Engineer: The target is dUTP diphosphatase from the Terrabacteria group.

Target sequence: MKRGFIVTNDSVSKPKRSTSRSAGYDFVSPVEVLIKPGDKVMIDSCVRVYCNKNEYLACHIRSSLGSRGITLTNCTGIIDSDYFDTGNTIKMMLINNGEEPVLIDKGDRVMQGIFCEYLLADDDDVTVERTGGLGSTGN

Starting binder: GPYDEDKVMIYYVKDGKPIQVAEFDANDPVQDAVFDIIEEIEQNQLSSIQELRDAGYSEEQIEFLKEQEEEFKDYGFISSDFEF

Analyst: Every structure and binding outcome here is a computed prediction, not a measurement.

Engineer: How would binding shift if the binder took on D32L and E42D?

Analyst: It is predicted to weaken sharply, so the start remains the incumbent, the best design so far. In the binder's first helix, D32 forms a salt bridge with target K40, and E42 hydrogen-bonds to target Y83. Leucine has no charge and aspartate less reach, but the mutant cannot be placed reliably on the target, and neither edit can be blamed alone.

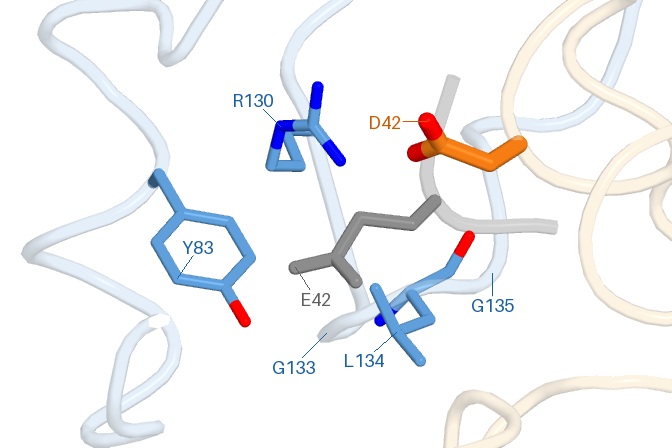
E42D near target Y83 and R130, with the old side chain gray, the new one orange and target residues blue. In every panel, a dashed line is a polar contact in that particular model; a bond that most other predictions lack is treated as absent in the text.

Engineer: Rate M9Q, in the binder's first strand.

Analyst: Most likely harmful, so it is dropped. Methionine lies against target V33, D39 and V41. Glutamine keeps the backbone pairing with target K40 and M42 and hydrogen-bonds to D39, but loses V33. The polar bond seems a poor trade for hydrophobic packing.

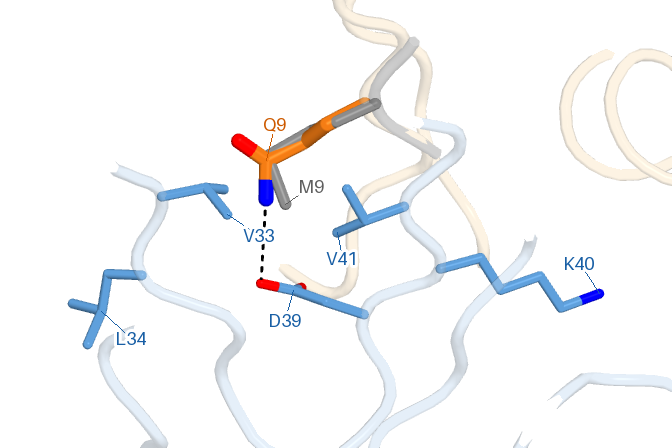
M9Q beside target V33, D39 and V41.

Engineer: Does predicted binding rise after D6K?

Analyst: Yes, it rises, and this mutant becomes the incumbent. Either loop residue touches target G38, but aspartate puts a negative charge close to target D39. Lysine probably helps by replacing that repulsion with a compatible charge, although no salt bridge appears.

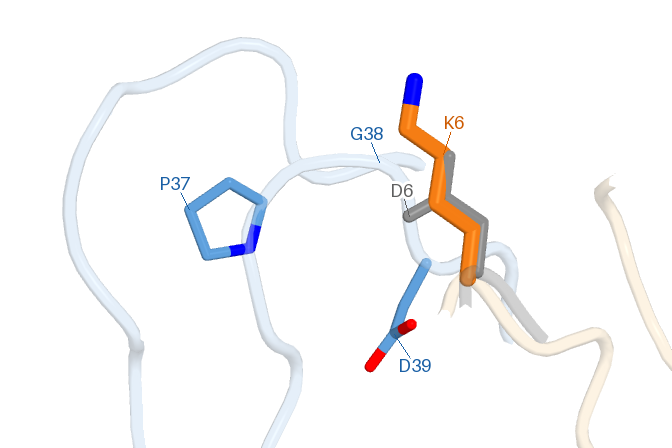
D6K near target G38 and D39.

Engineer: Is binding worse or better with E42Q?

Analyst: Neither; the prediction is essentially unchanged, and the incumbent stays. Glutamine packs less against target Y83 but preserves the hydrogen bond to it, which apparently needs no negative charge.

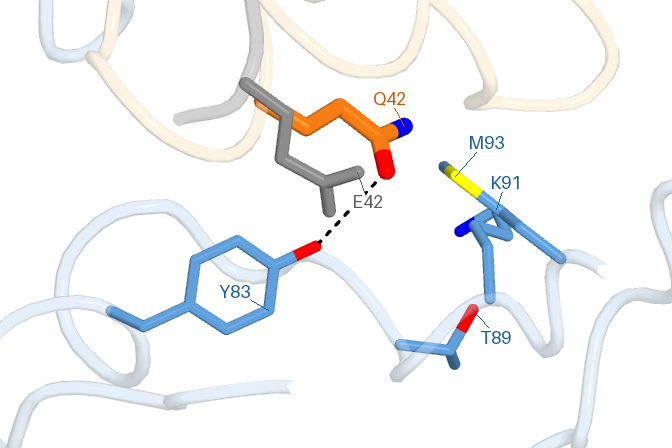
E42Q with target Y83 and K91.

Engineer: Would K6Y be a favourable edit?

Analyst: No, it is predicted to be unfavourable, so lysine stays. Tyrosine reaches target P37 as well as G38, but gives up the positive charge. Near target D39, that charge seems more valuable than extra contact.

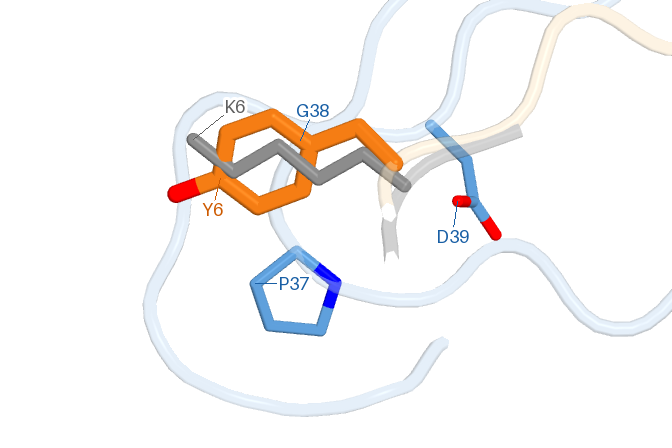
K6Y beside target P37, G38 and D39.

Engineer: What would Q45G do to binding?

Analyst: Probably very little, and it is not kept. This binder loop trades packing against target R130 for a backbone hydrogen bond with target G132. Binder E39 and Q43 also gain hydrogen bonds, to target N74 and the I78 backbone respectively, which may offset the loss.

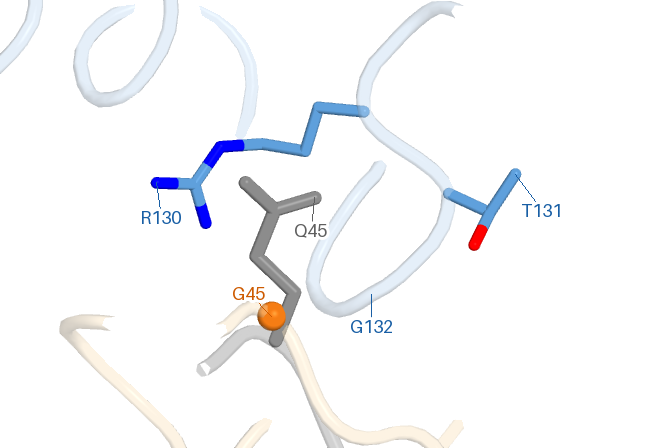
Q45G near target R130, T131 and G132.

Engineer: How do you rate I10Y together with F77Y?

Analyst: Neutral, most likely, leaving the incumbent in place. Binder strand position 10 still rests on target M42. Loop residue Y77 keeps phenylalanine's contacts with target M42 and K91 and adds a hydrogen bond to the M42 backbone, while binder Y11 loses target I43. Together, the tyrosines bring no clear gain.

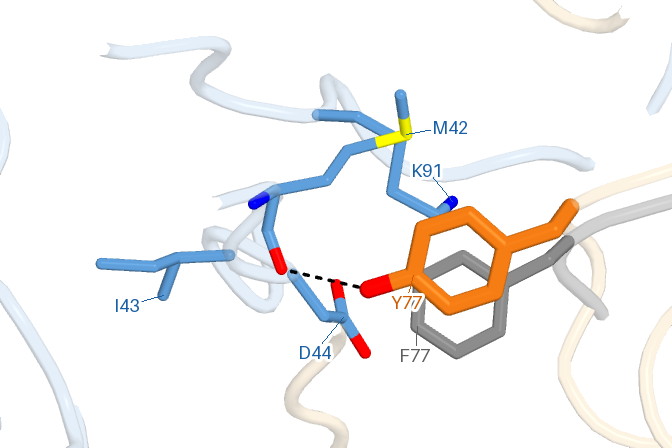
F77Y beside target M42 and K91.

Engineer: Determine whether binding rises after M9R.

Analyst: No, predicted binding falls, and methionine stays. Arginine retains the backbone pairing and forms a salt bridge with target D39, but leaves target V33 and V41. As with glutamine, this suggests that covering the valines matters more than engaging the aspartate.

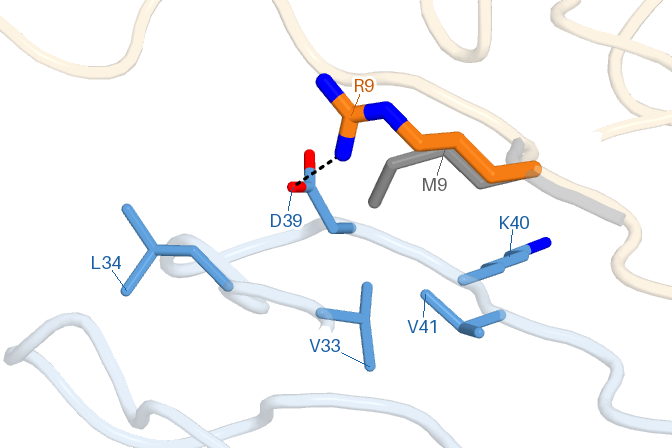
M9R with target V33, D39 and V41.

Engineer: Does F77V make binding worse or better?

Analyst: Better, by prediction, and this mutant is the new incumbent. Phenylalanine lies against target M42 and K91, whereas valine makes no lasting target contact. Binder Y12 and E42 now reach K91, the latter through a salt bridge, though binder Y11 loses target I43. Removing the ring may open K91 to other partners.

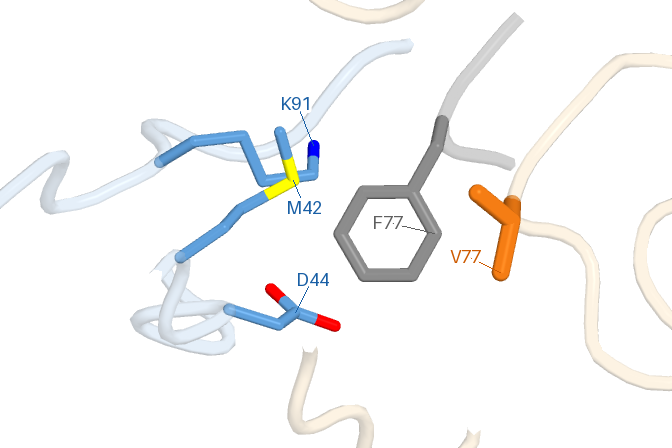
F77V near target M42, D44 and K91.

Engineer: Is Y3F favourable for binding?

Analyst: It is predicted to be neither favourable nor harmful, and is set aside. Either ring in this binder loop lies against target K36, P37 and P101, so the hydroxyl looks dispensable. Elsewhere, binder E42 loses target K91 and binder Q45 loses target T86 without evident cost, so the K91 salt bridge alone is unlikely to explain the gain from F77V.

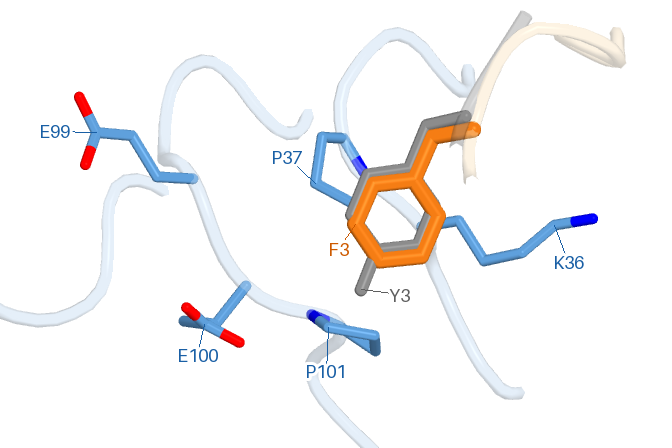
Y3F beside target K36, P37 and P101.

Engineer: How would binding respond to D32E?

Analyst: It would probably not shift, so aspartate stays. The longer acid keeps the salt bridge with target K40, although binder V8 loses its contact with that lysine. Charge appears to matter more than length here.

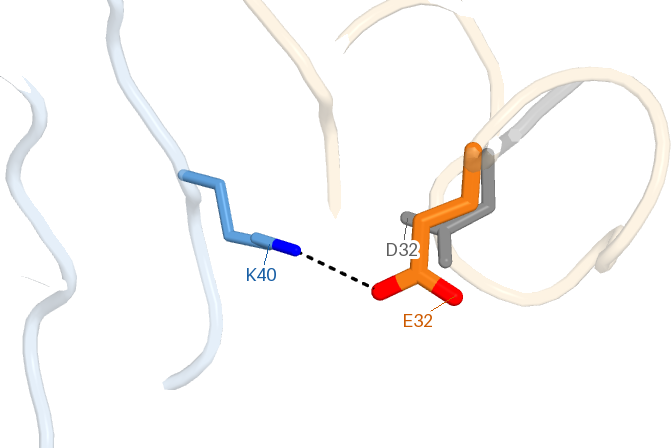
D32E with target K40.

Engineer: Rate V13G as an edit to the binder.

Analyst: Very harmful, most likely, and it is rejected. Valine in the first strand nestles against target N9, P30 and C46; with glycine, no dependable bound arrangement emerges. Removing the side chain plausibly both empties that site and loosens the strand.

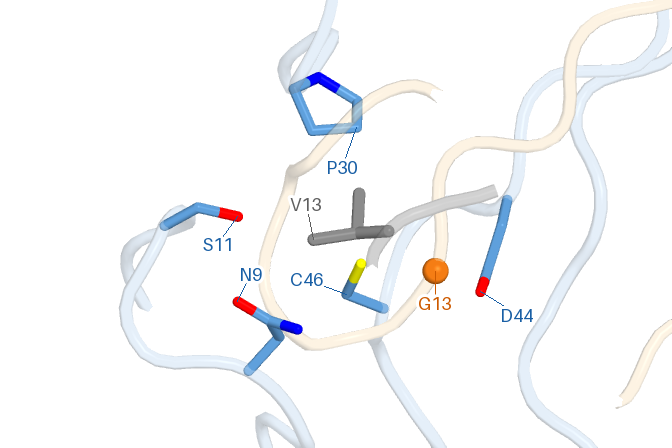
V13G laid onto the earlier design's pose, near target N9, P30 and C46.

Engineer: Does binding rise with Y12A and E42Q together?

Analyst: Yes, predicted binding rises greatly, making this mutant the incumbent. Binder Y12 lies against target M42, D44 and K91, whereas alanine only grazes V31 and D44. Binder Q42 keeps the hydrogen bond to target Y83, fits against I79, Y83 and K91, and replaces the K91 salt bridge with a hydrogen bond to that residue's backbone. Binder I38, Q43 and G76 gain contacts with target M93, I78 and K91 respectively, while binder Q45 loses target T86 and G132.

Removing the tyrosine may let the helix settle around K91. E42Q alone is neutral in an earlier background and Y12A is never tried alone, so the credit belongs to the pair.

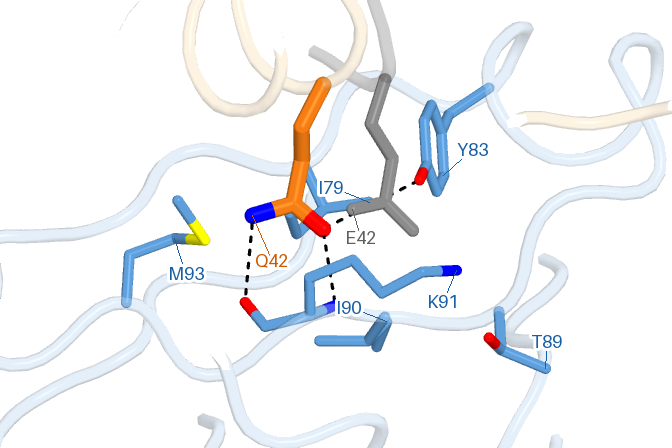
E42Q near target I79, Y83 and K91, with the old binder laid onto the new pose.

Engineer: Is binding worse or better with G16E and D32E?

Analyst: Neither, as modelled, so both are left out. In the binder loop, G16 only skims target N9 and S11; glutamate contacts target D10 and S11, but its charge sits near that of D10. Packing and repulsion may cancel. Binder E32 again preserves the salt bridge with target K40.

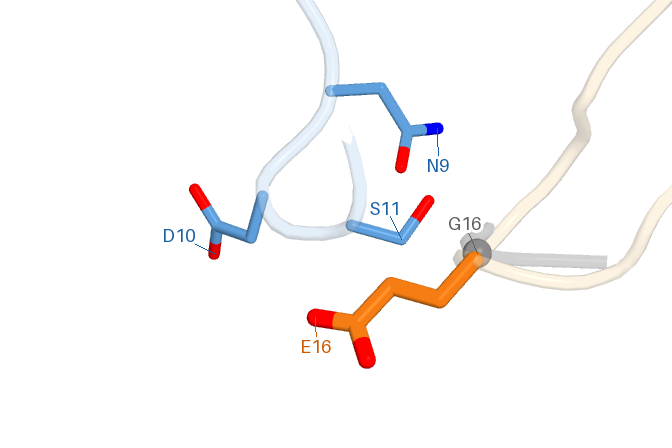
G16E beside target N9, D10 and S11.

Engineer: Would V13T with S47T be favourable?

Analyst: The prediction is neutral, and the incumbent holds. Binder T13 loses target P30 and C46 but stays against N9, adding a hydrogen bond from its own backbone. Threonine is branched like valine, which may preserve support that glycine cannot. Binder loop position 47 leaves target G132 and only brushes T86 and L134.

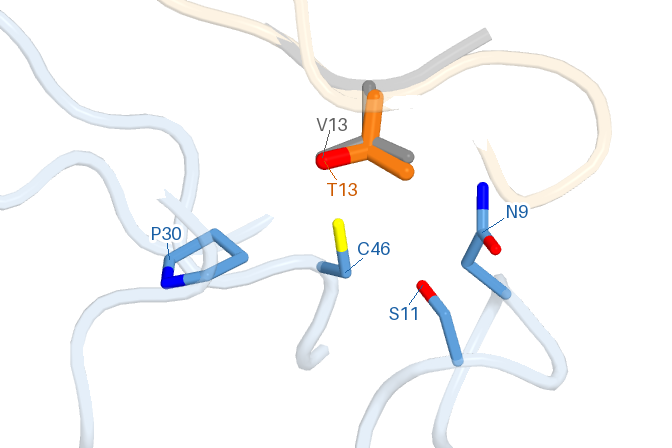
V13T with target N9, P30 and C46.

Engineer: How would binding shift with V8E?

Analyst: It would likely weaken, so valine stays. Glutamate keeps this strand position's contact with target K40 and adds a salt bridge, while binder N44 gains hydrogen bonds to target D82 and R130. These contacts do not explain the decline. Possibly glutamate suits the strand less well, or competes with binder D32 for K40.

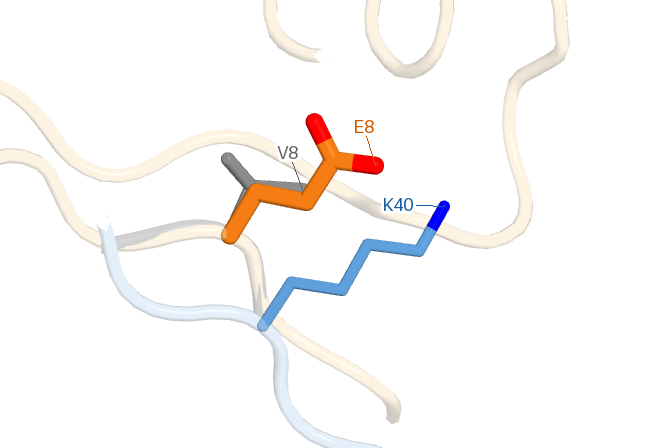
V8E beside target K40.

Engineer: How does A12S rate?

Analyst: Most likely neutral, and alanine is retained. Serine hydrogen-bonds to target D44, which alanine scarcely reaches. Either small side chain seems to fit, and the bond may merely replace one with water.

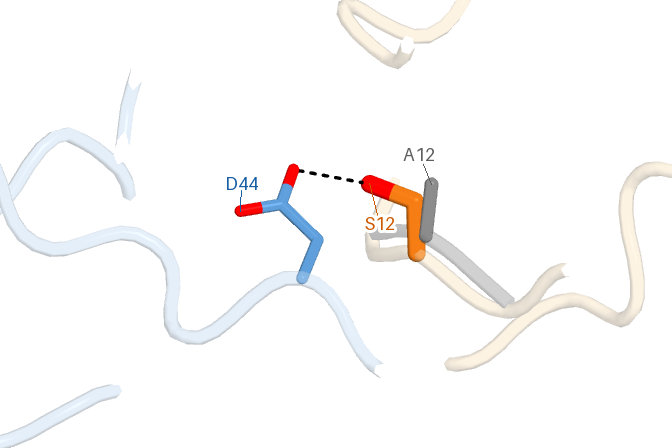
A12S with target D44.

Engineer: Determine whether binding rises after K7Y and Y75K.

Analyst: No, it is predicted to stay flat, and neither is adopted. Binder position 7 holds target D39 and K40 through its backbone, which tyrosine also supplies. Position 75, in the binder's third helix, hardly meets target D44 with either side chain.

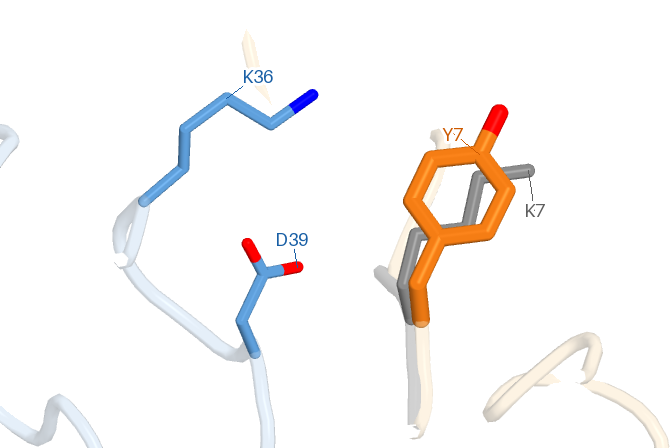
K7Y near target K36 and D39.

Engineer: Is binding worse or better with E40D and S79P?

Analyst: Neither; expected binding is about the same, and the incumbent stands. Binder helix position 40 has no persistent target contact either way. Proline, lacking an amide hydrogen, replaces the binder loop's backbone hydrogen bond to target N88 with packing, apparently an even exchange.

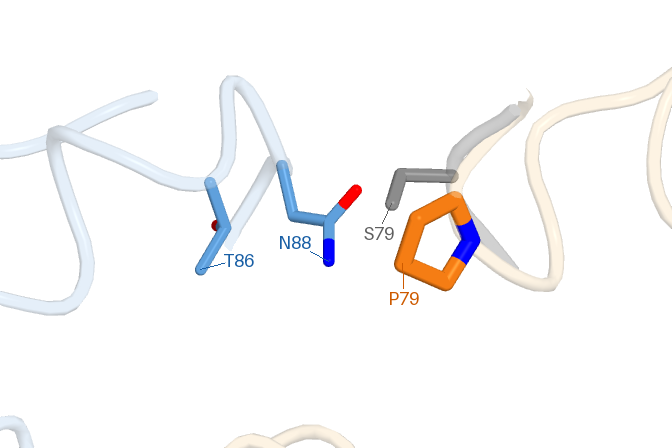
S79P beside target T86 and N88.

Engineer: Which design ranks best overall?

Analyst: The mutant carrying D6K, Y12A, E42Q and F77V. It is predicted to bind far better than the start, with a confidently modelled interface.

Final binder: GPYDEKKVMIYAVKDGKPIQVAEFDANDPVQDAVFDIIEEIQQNQLSSIQELRDAGYSEEQIEFLKEQEEEFKDYGVISSDFEF

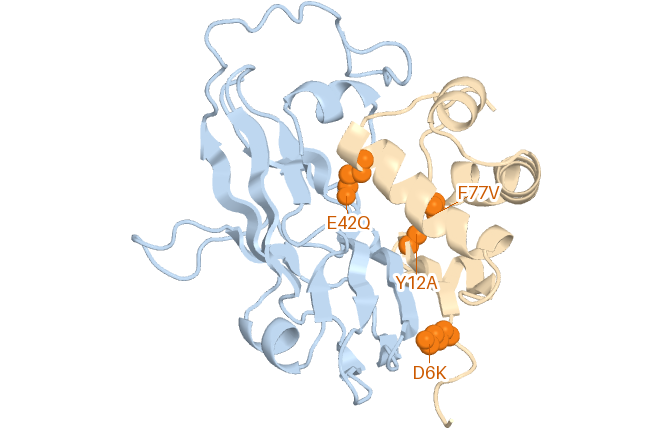
The final complex, with the target pale blue, the binder pale orange and side chains that differ from the start as orange spheres.

Engineer: What does this target want from a binder?

Analyst: The predictions favour a strand whose backbone at positions 7, 9 and 11 pairs with target K40, M42 and D44. Along it, they prefer hydrophobic methionine at 9 over target V33 and V41, valine at 8, and a branched valine or threonine at 13. Just before the strand, lysine at 6 suits the neighbourhood of target D39.

On the binder's first helix, either acid at 32 pairs with target K40. Binder F35 and I38 cover target M42 and M93, though no edit tests them. Glutamine at 42, against target Y83 and K91, is favoured together with a small residue at 12, and valine at 77 does better than phenylalanine.

The predictions argue against glutamine or arginine at 9, glutamate at 8, glycine at 13, aspartate or tyrosine at 6, and D32L combined with E42D. An added hydrogen bond or salt bridge is no guarantee of better predicted binding, especially when it costs hydrophobic packing.